Q: The target is bacterial large ribosomal subunit protein bL27: MAHKKAGGSGHNGRDSNPKYRGVKVADGQEVLPGGVIIRQCGTHFHPGEGTDIGRDYTIFAITQGVVKFQRVGKTGKRVVVLPKAN

The starting antibody Fv, numbered sequentially along each chain, is: VH: QVQLVESGGGVVRPGRSLRLSCAASGFTLSRGLMNWVRQAPGKGLEWVAYIILIRSPTYYRDSVKGRFTISRDDSKNTLYLQMNSLRTEDTAVYYCARSLEVYYGGGGGPTAMDVWGLGTTVTVSS VL: DIVMTQSPLSLSVTPGEPASISCRSSQSLLFSNGLNLLDWYLQKPGHSPQLLIYLASNRFSGVPDRFSGSGSGTEYTLKISRVEAEDVGVYYCMQGRQTPYTFGQGTKLEIK

Computed backbone of the complex, before any changes:
Amino acid sequence: MAHKKAGGSGHNGRDSNPKYRGVKVADGQEVLPGGVIIRQCGTHFHPGEGTDIGRDYTIFAITQGVVKFQRVGKTGKRVVVLPKAN
Amino acid sequence: QVQLVESGGGVVRPGRSLRLSCAASGFTLSRGLMNWVRQAPGKGLEWVAYIILIRSPTYYRDSVKGRFTISRDDSKNTLYLQMNSLRTEDTAVYYCARSLEVYYGGGGGPTAMDVWGLGTTVTVSS
Amino acid sequence: DIVMTQSPLSLSVTPGEPASISCRSSQSLLFSNGLNLLDWYLQKPGHSPQLLIYLASNRFSGVPDRFSGSGSGTEYTLKISRVEAEDVGVYYCMQGRQTPYTFGQGTKLEIK
């Protein structure tokens, strides 16, 4: 008999972080100084170079540049702002 | 009701130091971006520096970098501009100004300055 | 550094008549979110600057609707539809696209 595809109700697992709730700037996009990159309720993302974190866990740019999301170790996530090329 | 008041200006010789104060009332210096802007006598406006109030990262225009330092005292709701090695070209009225906190989306930062102080005059002359 | 060039540098207007001030930047002020990072200020005689227009076209709270801003990229215009005596002062554009932030030279508006 003809098969049925196991379509399931599976979600796309590639949305592995809750960026649809608080991520305001995508990887590779430019930010300005003081620009909000992530709003979050706890430290799901950690600040790295070119960023800092506030008491409400908001991560913002401290310089102009391009956002890069990085994995840190097995489970950690970090966001940095890198200088634009040229 | 929201107000910024600068003080600490004066007349000094080149090479000396001054500390300007910017006292805020009607709001707390807790988040957002604060700027220093100056205006030489009879001239236009010149942006000098900013501080991002969360964790205090700073940026200075090149002509003052290494000589000027922004600091703050949260207990007094006051911002400071320490000006060292003053030069005659630093002669100006100095304003502090708050950047408008409008979310733009896409990482746009606050730049427009919606609240300005009254200004304090710095004269550097021999 | 982004150079901001205003024209005219001085302007004398009969009350009730329109005025127009242009501001040109040496580089595009367009940011990746689609906004133009250009603001307009008025400094009345003896006073601190005050914000008129932010992000090229948004009128700041309390600014009369006779003031309007337009433009994109490298060219921007501030218009006053009917100049009043209280509009006297020096008008500045400022770019917030990249540090150091820079102002135009100023445009002095006077009443004839």

A: All structures and binding outcomes here are computed, not measured.

Q: What do VH G108S, P110F and T111I do in CDR-H3?

A: VH G108 grazes target L32 and G35, VH P110 grazes target P33, and VH T111 has no stable contact. The mutant is predicted to bind far better and becomes the best design so far. The serine hydrogen-bonds to target V36's backbone, and the isoleucine packs against target L32. The phenylalanine rests on target G34 and forms a backbone-to-backbone hydrogen bond with target P33. Pairing backbone groups while covering a nonpolar side chain probably helps, though no single change can be credited.

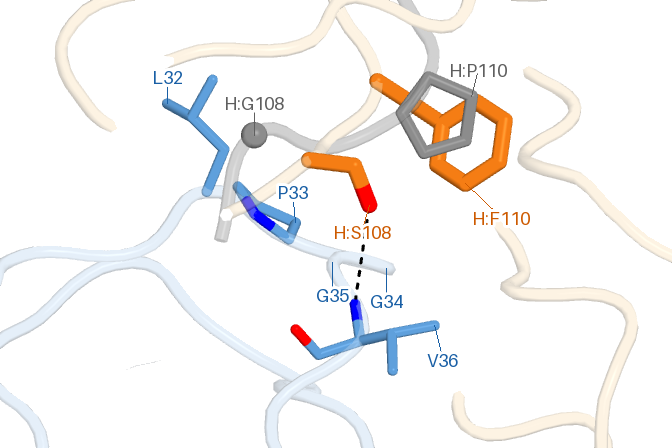
VH P110F and G108S near target L32 to V36, with old side chains gray, new ones orange and target residues blue. Only one of the repeated predictions is pictured each time, with dashes for its possible hydrogen bonds; some don't hold up in repeat predictions, and the text doesn't count them.

Q: What about adding VH R31G, V102I and G107L with VL T99L?

A: In CDR-H1, VH R31 sits near the similarly charged target R39. VH V102 brushes target L32, VH G107 brushes target K24 and V25, and VL T99 in CDR-L3 has no steady partner. The changes are predicted to boost binding and are carried forward. VH I102 and L107 pack against target L32, which VH Y104 releases, and VL L99 meets target T63 and Q64. Nonpolar burial and reduced repulsion may both contribute.

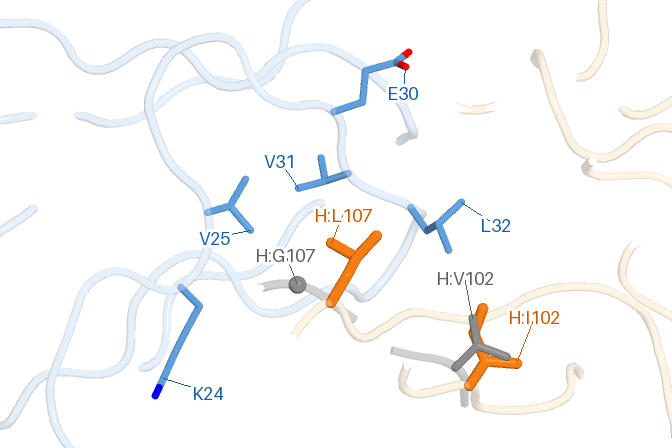
VH G107L and V102I with target K24, V25 and L32.

Q: How do VH Y50K and L107Y with VL Q98T fare?

A: VH Y50 in CDR-H2 lies against target P33 and hydrogen-bonds to target I62's backbone. VH L107 covers target L32, and VL Q98 skims target Q64. This mutant is predicted to bind far worse and is dropped. No reliable pose emerges, so blaming the lost tyrosine contacts is only a guess.

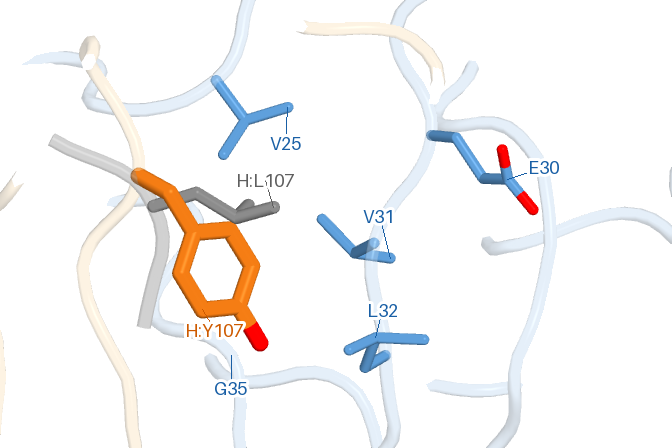
VH L107Y beside target V31 and L32.

Q: And VH F110L with VL L99V?

A: The phenylalanine engages target P33 and G34, and the leucine target T63 and Q64. The pair is predicted to diminish binding and is not kept. VH L110 retains the backbone bond and packing, but VL V99 loses steady contact, and VH Y50 slips off target P33. Valine may be too short to reach.

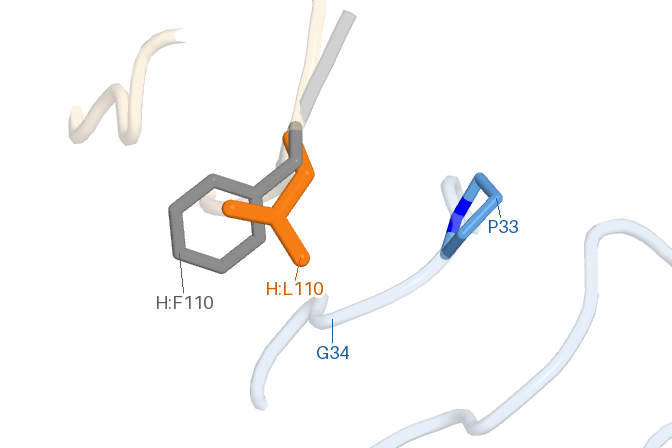
VH F110L beside target P33 and G34.

Q: What happens with VH I102V, L107G and S108Y?

A: The first two positions cover target L32, and the serine bonds to target V36's backbone. The mutant is predicted to bind much worse and is discarded. The pose shifts, and the tyrosine leans on target V36 without that bond. The smaller residues give up their packing on target L32, which the return of VH Y104 apparently cannot offset.

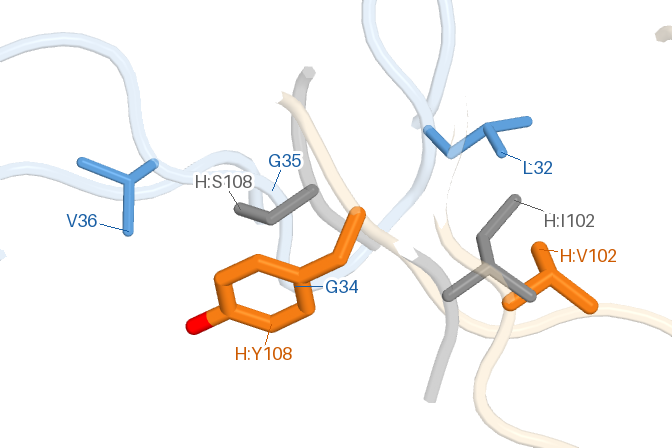
VH S108Y and I102V near target L32 and V36.

Q: What of VH I52L, P57L and Y59P in CDR-H2, plus VH F110H?

A: VH I52 and P57 sit against target F60 and I62, VH Y59 against target T63, and VH F110 against target G34. The changes are predicted to diminish binding sharply and are left behind. Neither leucine packs against target F60, and both the proline and VL L99 lose packing on target T63. The histidine bonds to target P33 but no longer covers target G34. A looser nonpolar fit is the likely cost.

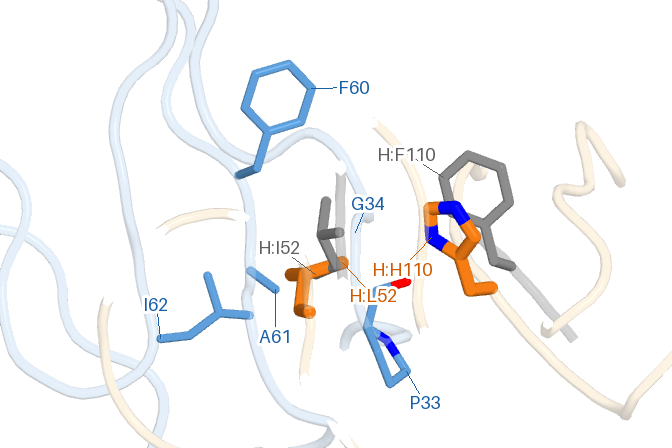
VH I52L and F110H with target P33, G34, F60 and I62.

Q: How about VH I52K and P57Y with VL L99Q?

A: The VH pair touches target F60 and I62, while VL L99 touches target T63 and Q64. The mutant is predicted to bind far worse and is set aside. Its placement is uncertain, but a charged lysine would plausibly suit that hydrophobic patch poorly.

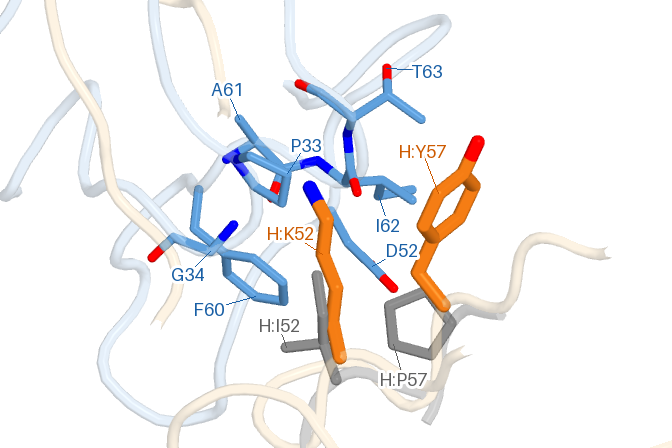
VH I52K and P57Y, overlaid on the earlier pose, near target F60 and I62.

Q: What follows from VH I54G and F110A with VL R97L and Y101F?

A: VH I54 contacts target F60, and VH F110 target P33 and G34. In CDR-L3, VL R97 forms a salt bridge with target E30, and VL Y101 grazes target P33. The set is predicted to diminish binding greatly and is rejected. The pose moves and those contacts disappear. New salt bridges, from VH D74 to target R55 and VH E101 to target R39, seem insufficient compensation.

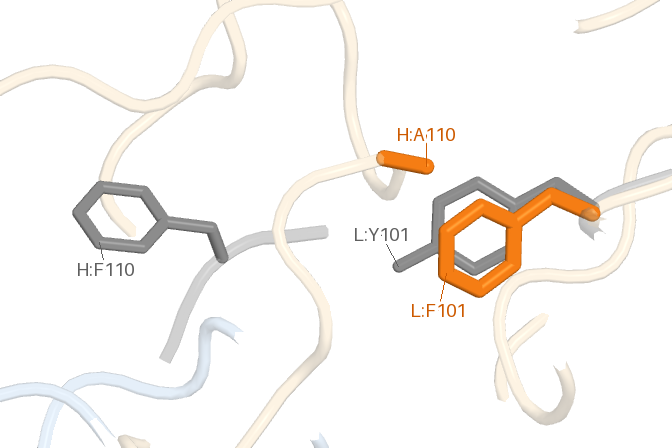
VH F110A and VL Y101F, with the earlier binder overlaid on the new pose.

Q: And VH R55D and L107R with VL F31K?

A: VH R55 in CDR-H2 forms a salt bridge with target D52 and bonds to target I53's backbone. VH L107 meets target L32, and VL F31 in CDR-L1 spans target E30 to L32. The mutant is predicted to bind far worse and is dropped. There is no trustworthy pose, but aspartate could repel target D52, and charges around target L32 would be costly to bury.

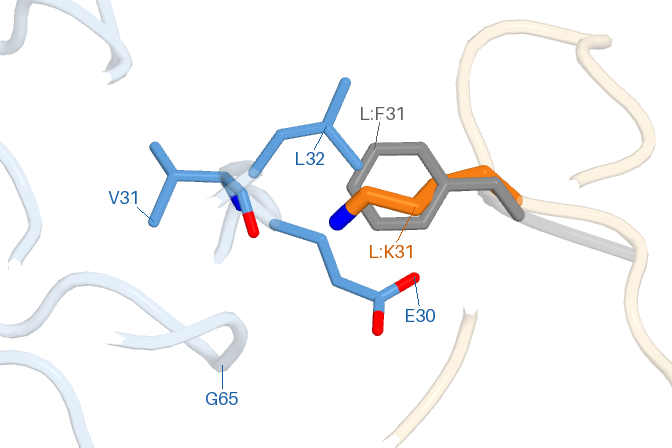
VL F31K, overlaid on the earlier pose, near target E30, V31 and L32.

Q: What do VL F31Y, S32Y and L99I do?

A: VL F31 lies along target E30 to L32, VL S32 hydrogen-bonds to target E30, and VL L99 contacts target T63 and Q64. The changes are predicted to diminish binding steeply and are not retained. The model cannot place this mutant reliably. Perhaps tyrosine is too bulky for the serine's spot.

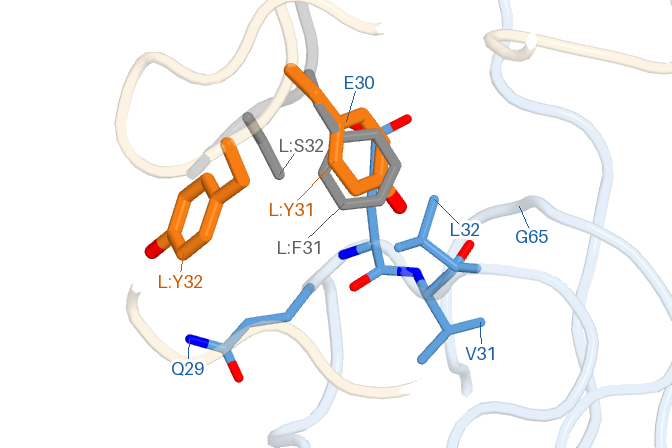
VL F31Y and S32Y, overlaid on the earlier pose, near target Q29 to L32.

Q: How does the mutant with VH L107G, S108N and F110R compare?

A: The old residues hold target L32, V36, and P33 with G34, respectively. It is predicted to bind much worse and is discarded. Glycine and asparagine make only glancing contacts, arginine has no steady one, and VH I102 and I111 also leave target L32. This suggests that the CDR-H3 contacts depend on one another.

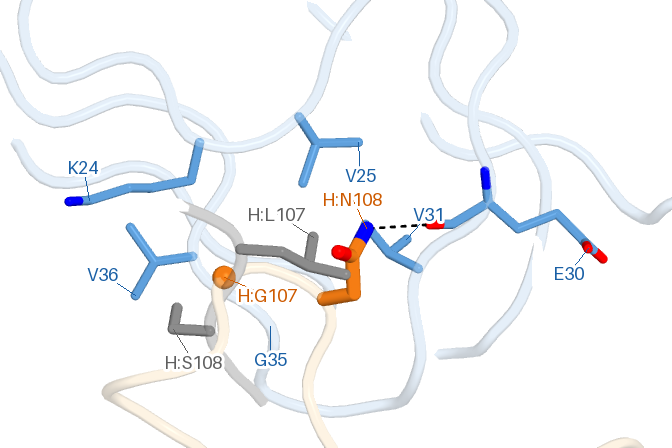
VH S108N and L107G near target G35 and V36, with the earlier binder overlaid on the new pose.

Q: What about VH L33V in CDR-H1 with VL F31Y?

A: VH L33 lightly touches target P33, and VL F31 covers target E30 to L32. This mutant is predicted to bind far worse and is not kept. The valine's contacts remain faint. The tyrosine gains hydrogen bonds to the backbones of target V31 and G65, but VL R97 loses its salt bridge and VH Y50 its hydrogen bond. Accommodating the hydroxyl may disturb the wider interface, although its effect is not isolated.

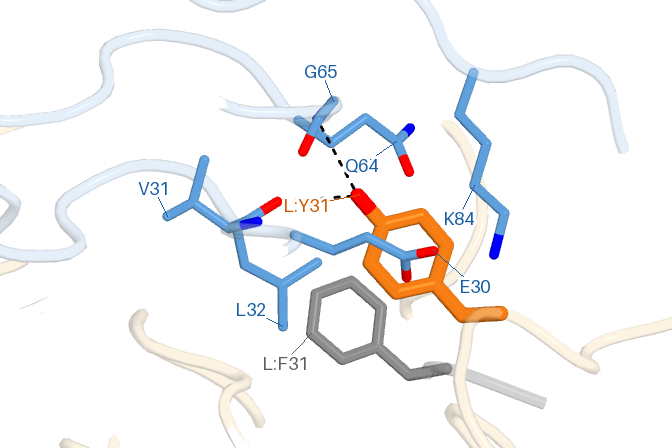
VL F31Y near target E30, V31, Q64 and G65.

Q: What comes of VH E101P with VL N36Q and F60A?

A: These positions, in CDR-H3, CDR-L1 and CDR-L2, have no lasting target contact. The changes are predicted to boost binding, giving a new best design so far. The new residues also lack steady partners, while VL F31 gains packing against target Q64. The contacts do not clearly explain the gain.

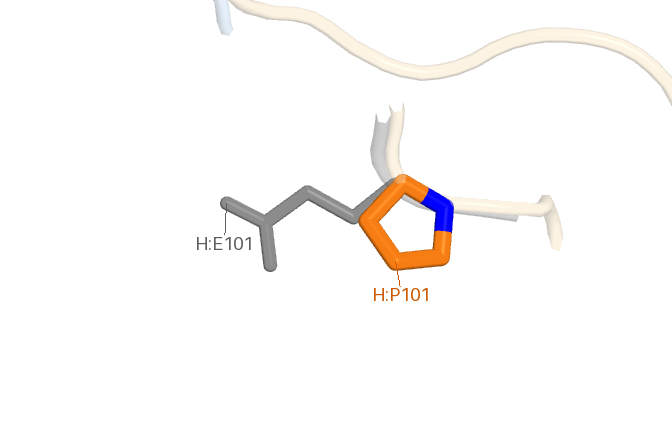
VH E101P in close-up.

Q: And VH M113L with VL N58K?

A: Neither old residue, in CDR-H3 and CDR-L2 respectively, engages the target. Predicted binding is essentially unchanged, and the best design so far stands. The replacements make no steady contact either, which probably explains the tolerance.

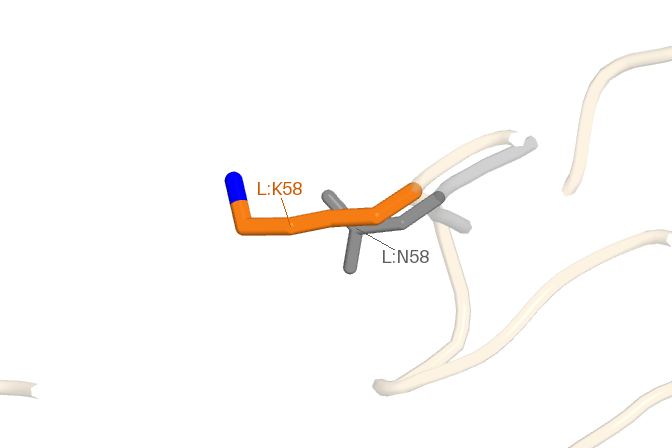
VL N58K in close-up.

Q: What if VL N58K comes with VH L100P?

A: VH L100 in CDR-H3 likewise has no stable target contact. The mutant is predicted to bind far worse and is dropped. Neither new residue engages the target, yet the pose shifts and VH I52 and P57 leave target F60. Since VL N58K appears tolerated in the previous mutant, proline is the likelier cause, perhaps by distorting the loop's backbone.

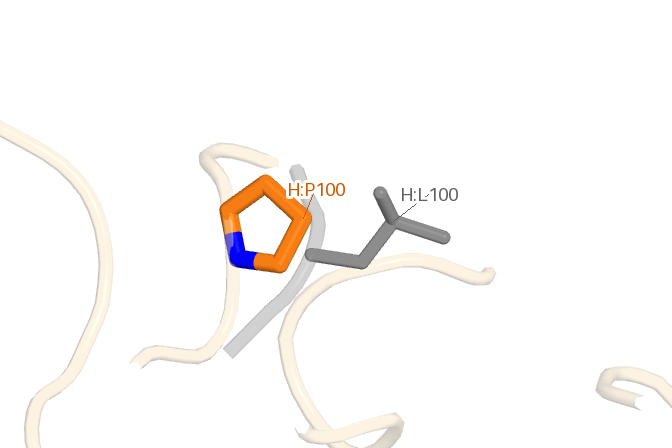
VH L100P, with the earlier binder overlaid on the new pose.

Q: How do VL N33Y and L99Y fare?

A: VL N33 in CDR-L1 has no steady partner, and VL L99 now rests on target T63 alone. The mutant is predicted to bind better, and both changes are kept. VL Y33 hydrogen-bonds to target E30's backbone, while VL Y99 packs against target T63 and Q64 and bonds to the latter's backbone. These gains apparently outweigh VL L37 leaving target L32.

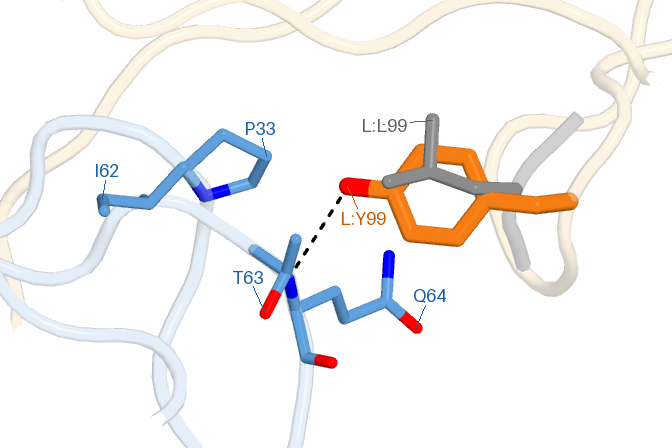
VL L99Y beside target T63 and Q64.

Q: Which design is best overall?

A: It carries VH R31G, E101P, V102I, G107L, G108S, P110F and T111I with VL N33Y, N36Q, F60A and T99Y. It is predicted to bind far better than the start, with a confidently modelled interface: VH: QVQLVESGGGVVRPGRSLRLSCAASGFTLSGGLMNWVRQAPGKGLEWVAYIILIRSPTYYRDSVKGRFTISRDDSKNTLYLQMNSLRTEDTAVYYCARSLPIYYGGLSGFIAMDVWGLGTTVTVSS VL: DIVMTQSPLSLSVTPGEPASISCRSSQSLLFSYGLQLLDWYLQKPGHSPQLLIYLASNRASGVPDRFSGSGSGTEYTLKISRVEAEDVGVYYCMQGRQYPYTFGQGTKLEIK

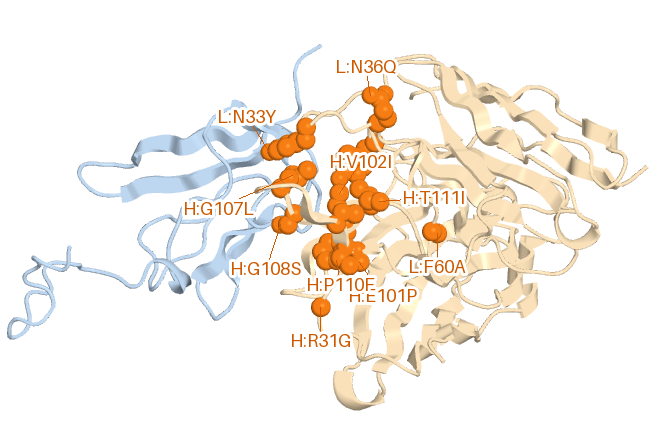
The final complex, with the target pale blue, the binder pale orange and side chains that differ from the start as orange spheres.

Q: What does this target want from a binder?

A: The predictions favor nonpolar cover for two patches. Target L32 takes aliphatic VH I102, L107 and I111 plus aromatic VL F31. The patch of target F60 and I62 takes VH I52, I54 and P57. Backbone groups nearby are paired by small, polar VH S108, the main chain of aromatic VH F110, and the tyrosines VH Y50, VL Y33 and VL Y99. Positive VH R55 and VL R97 meet target D52 and E30, with small VL S32 also bonding to the latter.

Because the changes come in groups, individual preferences remain inferences. The predictions argue against putting charges on the nonpolar patches, shortening the side chains that cover them, enlarging either serine, or placing tyrosine at VL 31 or proline at VH 100.